An isoleucine on an exposed strand lies at the centre of this site on Type II secretion system protein E, from the Terrabacteria group. Its backbone pairs with a strand of an 81-residue minibinder while hydrophobic binder residues gather around its side chain. All structures and binding effects described here are computed, and none is measured.

Target sequence: MVMMAGMELPLKAIREQVASSIELIIHQERLKDGTRKVVKVSEVQGMEGDTIVMQDLFVFHYAGIQNGIVKGNLKATGLRPQFLSKLTANGIEIPESVFEK

Starting binder: MDEELEKLIKAIYEEFDELDEESSQDAISILVEIAKEVKKGKFKEAELDKIETKDSTIYILRVKKDGKVFLRLIFETEKDN

Computed backbone of the complex, before any changes:
């Protein structure tokens, strides 16, 4: 829930860059079984006051624990990234299918 | 400088290659497509910063085009206690 606690420095850096650049945040956590997994990939969309507005592109879907091992998969949310037009304008093309699973 | 950028993108790509194959493939696809465009030589500079917080290590990759930051990738990983 409160994922922003203790992350003041990265928020500052993101604030300074939001207007002119693409911001992707890849969050890796240590899960209950001790493994490290990417649990979220998000696009920064802007600011509302001091709050960073983000859209999640991929989220880890927890499926339980089996024999002490966390089960689950990182899955696309189905939301279309706003940064695609920025990438195209700068000569980068990412297949849209990447975001539709 | 293009060689240093390739090394940084490779290092990020290899970090994701150690993830569970099922859980990493879509995140890796985003980075792979960006890395392909960097390899085509369209971007001349990259900077990698490392920031330590109480609970996390944060890597910030900035890719510049024509002197402006074009892309910022932030990789946050939770620290071992």
């Amino acid at each position: 829930m409160v994922m922003m606690a203790g992350m003041e420095l990265p928020l500052k850096a993101i604030r300074e860059q939001v207007a002119s650049s693409i911001e992707l945040i890849i969050h890796q956590e240590r899960l209950k079984d001790g493994t490290r997994k990417v649990v979220k990939v998000s696009e920064v969309q802007g600011m509302e006051g001091d709050t960073i507005v983000m859209q999640d592109l991929f989220v880890f879907h927890y499926a339980g624990i089996q024999n002490g091992i966390v089960k689950g998969n990182l899955k696309a949310t189905g939301l279309r990234p706003q940064f695609l037009s920025k990438l195209t304008a700068n000569g980068i093309e990412i297949p849209e299918s990447v975001f539709e699973k | 400088m293009d060689e240093e950028l390739e090394k940084l993108i490779k290092a990020i790509y290899e970090e994701f290659d150690e993830l569970d194959e099922e859980s990493s493939q879509d995140a890796i696809s985003i980075l792979v497509e960006i890395a392909k465009e960097v390899k085509k030589g369209k971007f001349k500079e990259a900077e990698l910063d490392k920031i330590e917080t109480k609970d996390s290590t944060i890597y910030i990759l900035r890719v510049k085009k024509d002197g402006k930051v074009f892309l910022r990738l932030i990789f946050e990983t939770e620290k071992d206690n």

That isoleucine is target I26. The binder's third strand, from F70 to E78, runs alongside target I22 to Q28, joined by backbone hydrogen bonds. Its second helix covers target F58, I92, I94 and F99, and binder D80 forms salt bridges with target R30 and R36. Each mutant is compared with the reference, the best design so far, which at first is the starting binder.

L19W with A27M leaves predicted affinity about the same. The binder's loop leucine only grazes the target, whereas the tryptophan lies against target K37, V38, F60 and L74. In the second helix, methionine reaches target V41 and F58, where alanine makes little contact. The added bulk brings no evident benefit, and neither edit is kept.

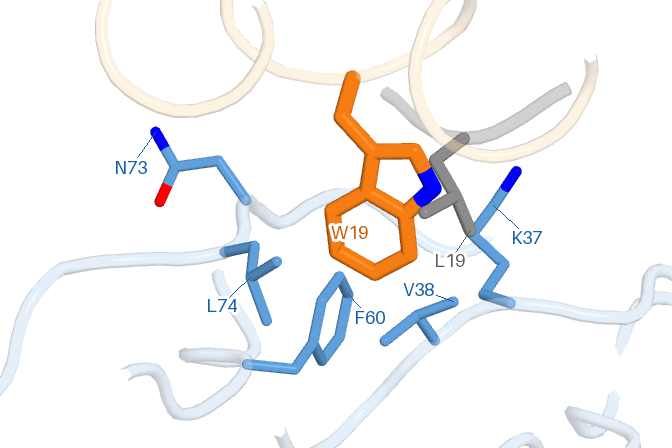
L19W near target K37, V38, F60, N73 and L74, with the old binder laid onto the new pose, the old side chain gray, the new one orange and target residues blue. These views use one predicted model apiece and draw its polar contacts as dashes; only those that persist from model to model count as bonds in the text.

F16I with D26Q also makes no clear difference to predicted binding, so the reference stands. Binder F16 rests on target I26 and V38, contacts that isoleucine gives up, and Q26 only brushes the target F58 that D26 lies against. Neither original contact seems essential.

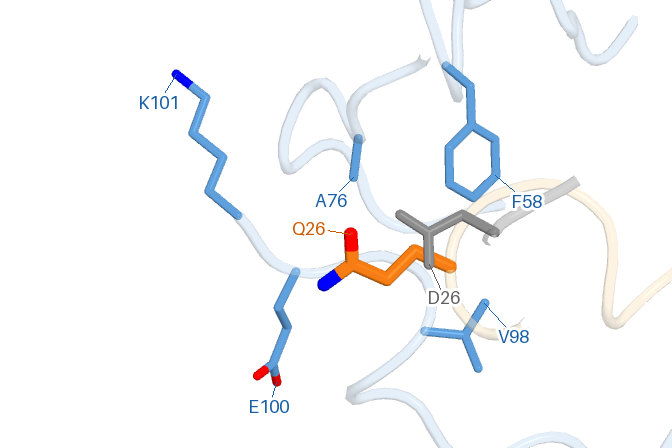
D26Q with target F58, A76, V98, E100 and K101.

Combining L71E, R72I and I74Q gives a large predicted loss. In the reference, binder L71 touches target I22, R72 lies along target Q17 and E23, and I74 meets target I25. The mutant cannot be placed reliably on the target and is dropped. Putting polar groups against two isoleucines plausibly undermines the strand pairing, but the three edits cannot be separated.

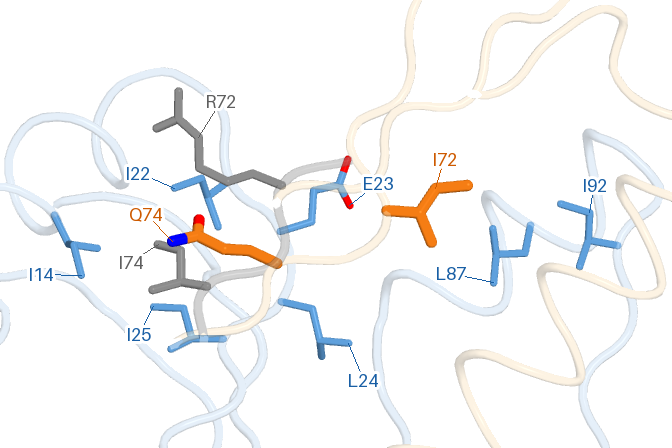
I74Q and R72I with target I14, I22, E23, L24, I25, L87 and I92.

The mutant carrying F16L, E33D and L71E is a far poorer predicted binder. The original side chains contact target I26 and V38, I94, and I22, respectively, and no dependable bound arrangement emerges for their replacements. L71E is the likeliest cause, since it recurs from the previous mutant and would force a carboxylate to shed water beside a hydrophobic surface. The reference is unchanged.

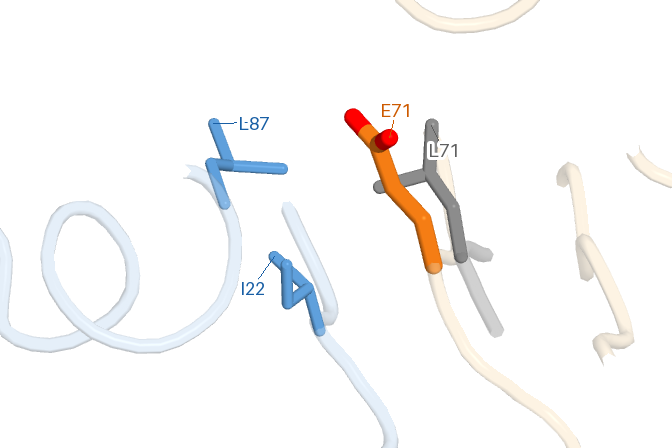
L71E beside target I22 and L87.

With V38L, S56Y and L73I, predicted affinity increases. In the binder's second strand, Y56 reaches target A5 and H27, where serine has no lasting contact. Binder L38 now brushes target I92, and I73 lightly touches target I26 as well as L24. These additions may improve the fit together, although binder T77 loses its hydrogen bond to target R36. All three edits enter the reference.

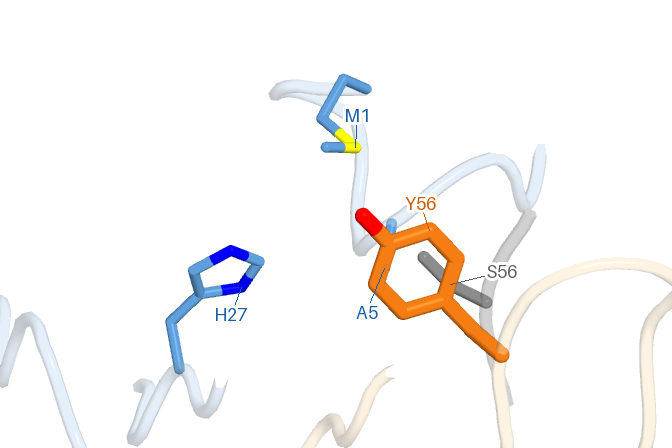
S56Y with target M1, A5 and H27.

E15L and L71M together are predicted to be about neutral and are not adopted. Leucine gives up the binder loop's faint contacts with target Q28 and R36. Methionine keeps the contact with target I22 and extends to L24, suggesting that position 71 accepts another flexible hydrophobic side chain.

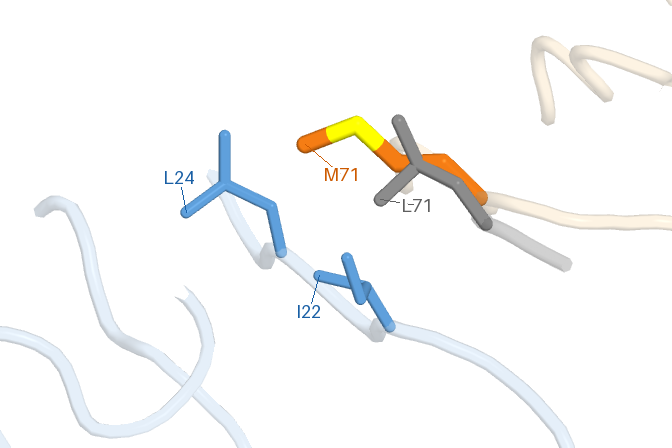
L71M beside target I22 and L24.

Y56V with F70S is predicted to destabilize the complex severely. Binder F70 normally sits among target I22, L87 and N90 at one end of the paired strand, while Y56 meets target A5 and H27. The mutant has no trustworthy bound model and is discarded. Serine cannot fill the space of a phenyl ring, so a lost anchor is a reasonable explanation, though the valine may contribute.

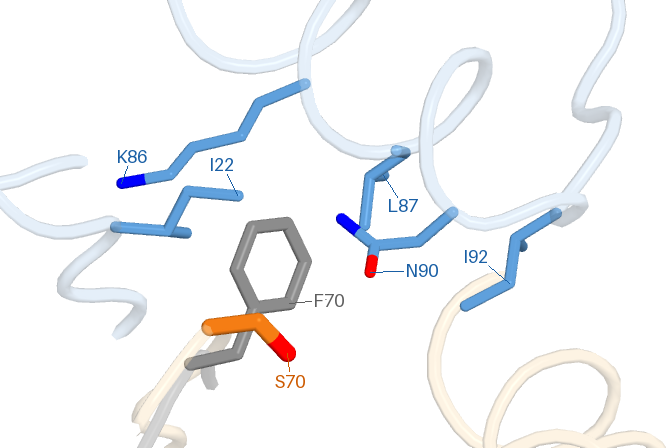
F70S with target I22, K86, L87, N90 and I92.

Predicted affinity decreases sharply with Y56H and L71Q. These replace the side chains facing target A5 and H27 and target I22, respectively, and the new contacts are too uncertain to describe. Glutamine is uncharged, so polarity alone may be enough to cause trouble at binder position 71. Neither edit carries forward.

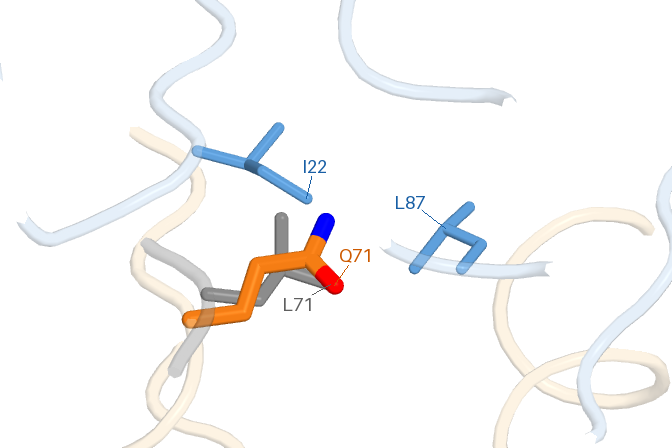
L71Q beside target I22 and L87.

Y56S with L71P likewise produces a large predicted loss and is set aside. The same reference contacts are at stake, and again no reliable complex emerges. Proline lacks an amide hydrogen and restricts the backbone, so it probably distorts the strand between binder F70 and R72, both of which pair with target I22.

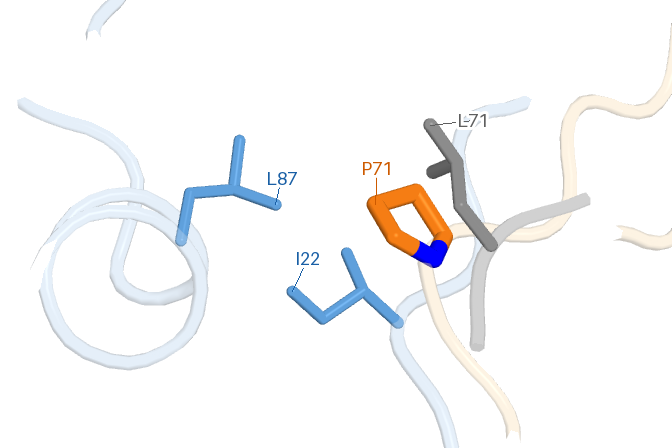
L71P beside target I22 and L87.

For E33W with E78Q, predicted binding is essentially level with the reference, which stays. Binder position 33 exchanges contact with target V98 for I94. Q78 reproduces the glutamate's hydrogen bonds to target Q28, R30 and R36, so these appear not to need a negative charge.

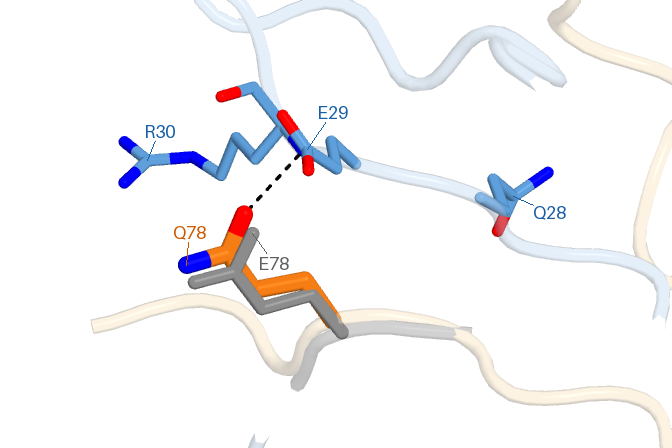
E78Q with target Q28, E29 and R30.

E15H, F43L and E78R make a poorer predicted binder and are not kept. Binder H15 gains a hydrogen bond to the backbone of target R36, and L43 retains the contact with target I92. R78 forms a salt bridge with target E29 but loses the glutamate's backbone pairing with Q28 and its bond to the R30 backbone. Farther away, binder F70 shifts off the side chains of target I22 and L87. The new charge pair may not repay the disturbance at both ends of the strand.

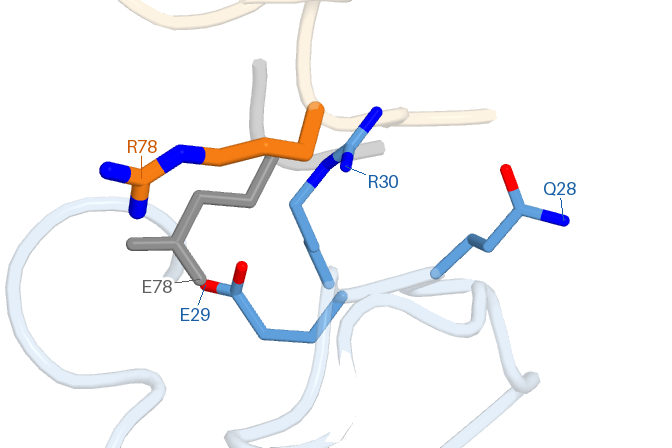
E78R with target Q28, E29 and R30.

E33Q with Y56S has little effect on predicted affinity, and the reference remains. Binder Q33 leaves target V98 and only skims I94, while S56 loses the tyrosine's contacts with target A5 and H27. The tyrosine thus looks dispensable, which points to F70S, L71Q and especially L71P as the causes of the large predicted losses in the mutants that also changed position 56.

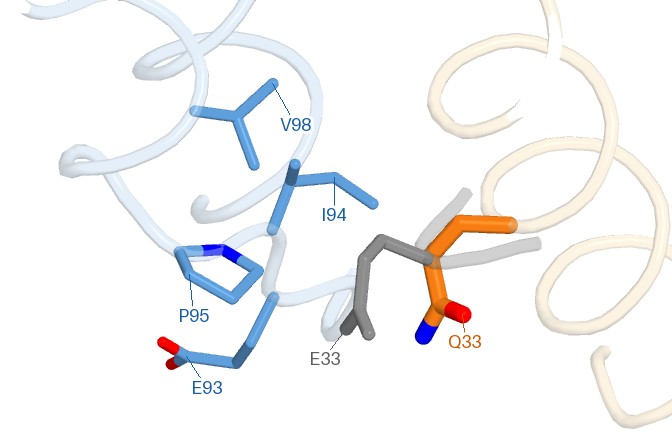
E33Q with target E93, I94, P95 and V98.

Together, E22D, E76Q and E78W are predicted to destabilize the complex. Binder D22 loses a marginal contact with target N73. Q76 keeps its backbone pairing but lacks the glutamate's hydrogen bond to target H27 and contact with I25, and W78 no longer bonds to the backbone of target R30. Binder F75 and T77 also lose contacts with target Q28. This polar stretch appears to loosen as a whole, and the mutant is rejected.

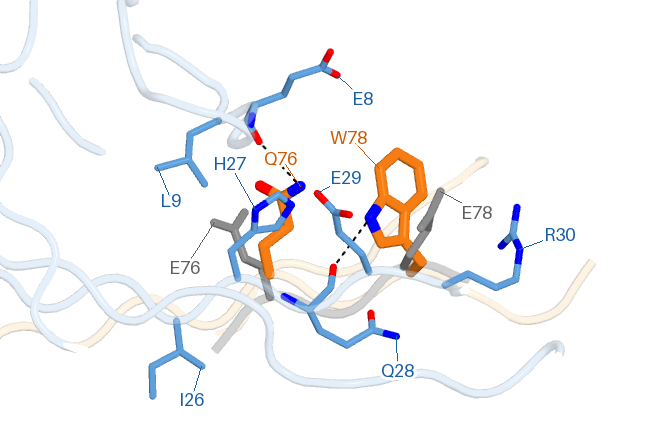
E76Q and E78W with target E8, L9, I26, H27, Q28, E29 and R30.

G41N with I58Y brings a predicted gain and becomes the reference. Binder N41 reaches target I92, where glycine has no consistent contact. In the second strand, I58 touches target M7, whereas Y58 lies along target E8, L9 and P10 and hydrogen-bonds to the backbone of E8 and L9. Tyrosine plausibly suits this loop by offering both a flat ring and a hydroxyl for exposed peptide groups, though its share of the gain is not isolated.

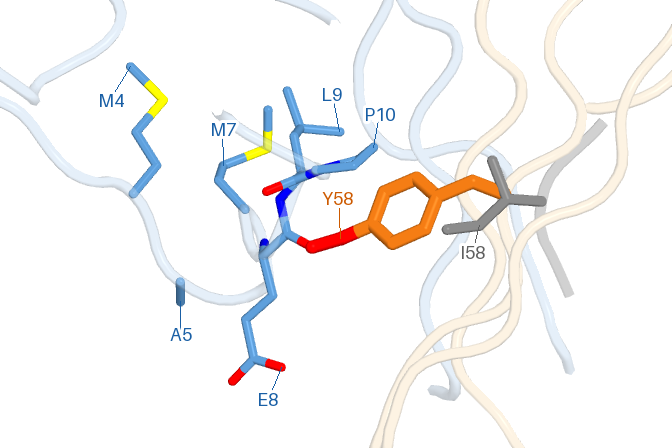
I58Y with target M4, A5, M7, E8, L9 and P10.

Pairing L71M with E78Q yields a better predicted binder, and both edits are retained. Binder M71 adds target L24 to the leucine's contact with I22, Q78 preserves the glutamate's hydrogen bonds, and binder R72 gains one to target S21. Glutamine also removes a negative charge near target E29, which may help. Each edit has appeared in a neutral mutant, so the benefit may depend on their combination or on the changed surroundings.

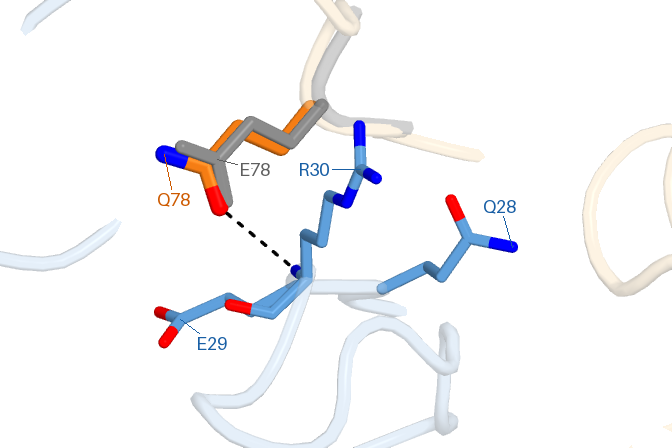
E78Q alongside target Q28, E29 and R30.

Predicted affinity holds steady with D26T and D55Y. Binder T26 still touches target L74 but gives up the aspartate's hydrogen bond to that backbone and its salt bridge with target K101. Y55 removes a like charge near target E8 while making little contact itself. The effects may cancel, and the reference stays as it is.

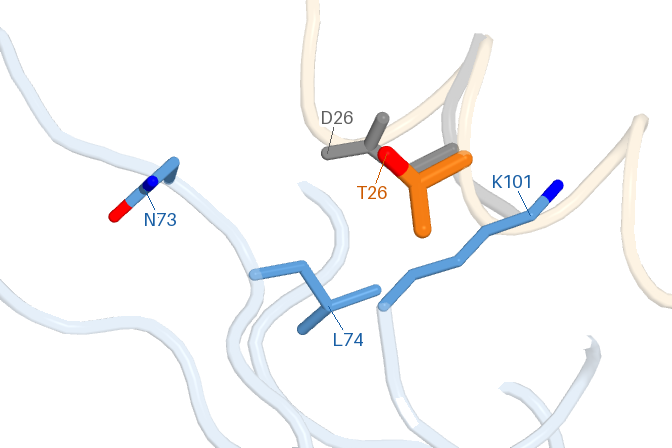
D26T with target N73, L74 and K101.

I30L with E33L is predicted to stabilize the complex, and both join the reference. Binder L30 rests on target F58 just as isoleucine does, and L33 lightly touches target I94 and V98, where glutamate lies against V98. Binder N41 gains a hydrogen bond to the backbone of target G91. Leucine may suit this nonpolar patch, but the contacts do not clearly explain the gain.

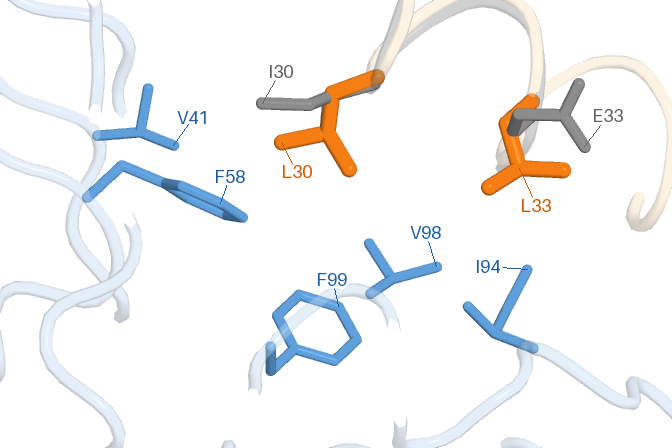
I30L and E33L with target V41, F58, I94, V98 and F99.

With E76K and T77V, predicted affinity decreases. Binder K76 preserves the strand pairing but lies against target H27 without the glutamate's hydrogen bond. Valine resembles threonine in shape yet has no hydroxyl, and the bonds from position 77 to target Q28 and R36 disappear. The loss of these polar interactions is the likely cause, and neither edit is taken up.

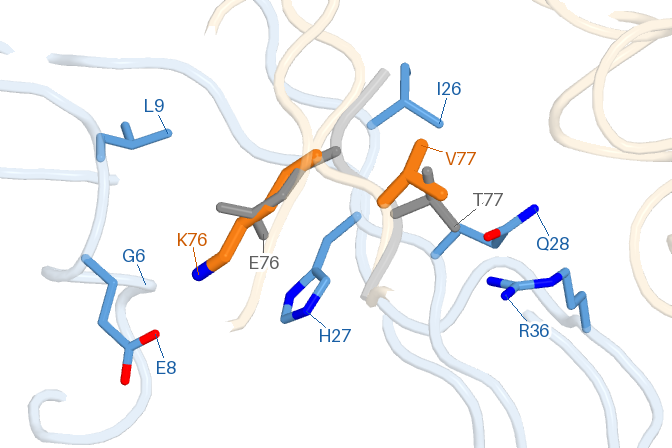
E76K and T77V with target G6, E8, L9, I26, H27, Q28 and R36.

F75W with Q78N gives no appreciable predicted change and does not replace the reference. Binder W75 keeps the phenylalanine's contacts with target I26 and Q28, adding V38 and a hydrogen bond to Q28. N78 loses backbone pairing with target Q28 but still bonds to R30 and R36, so that pairing seems expendable, at least alongside the tryptophan.

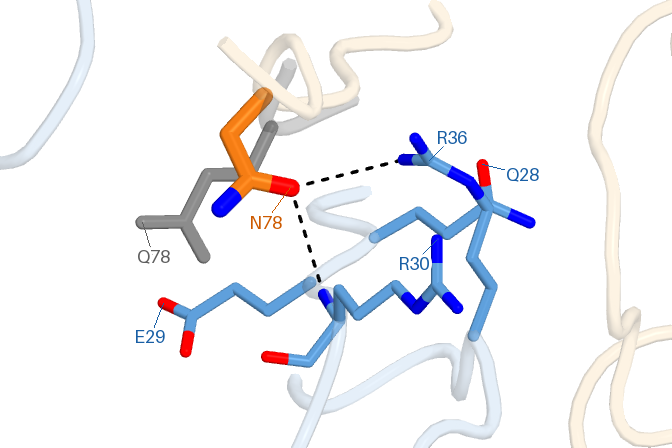
Q78N with target Q28, E29, R30 and R36.

The best design overall is the reference established by I30L and E33L, which also carries V38L, G41N, S56Y, I58Y, L71M, L73I and E78Q. It is a far better predicted binder than the starting design, and its interface is modelled with confidence.

Final binder: MDEELEKLIKAIYEEFDELDEESSQDAISLLVLIAKELKKNKFKEAELDKIETKDYTYYILRVKKDGKVFMRIIFETQKDN

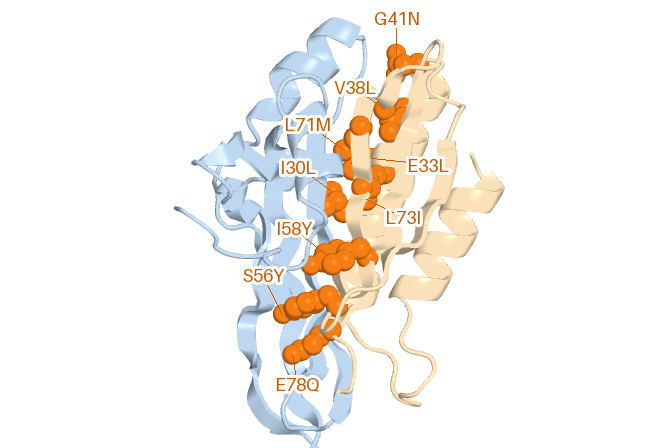
The whole final complex, with the target pale blue, the binder pale orange and side chains that differ from the start shown as orange spheres.

The predictions favor a binder strand paired with target I22 to Q28, hydrophobic at one end and polar at the other. At the hydrophobic end they favor phenylalanine at binder position 70, among target I22, L87 and N90, and leucine or methionine at 71. Binder R72 and I74 are best retained, although they are changed only alongside L71E, and position 75 accepts phenylalanine or tryptophan over target I26. At the polar end, the preference is for binder E76 and T77, bonding to target H27, Q28 and R36, and a modest polar residue such as glutamine at 78 that reaches the backbone of target R30.

Around the strand, the predictions favor binder Y58 against the target loop from E8 to P10 together with N41 beside target I92, and leucines at binder positions 30 and 33 facing target F58, I94 and V98. Both preferences rest on paired edits. The changes to avoid are those found in mutants with predicted losses: above all a charged, polar or proline residue at 71 or serine at 70, and then arginine or tryptophan at 78 or removal of the side-chain hydrogen bonds at 76 and 77. Extra bulk at binder positions 19 and 27 enlarges the contact without a predicted gain.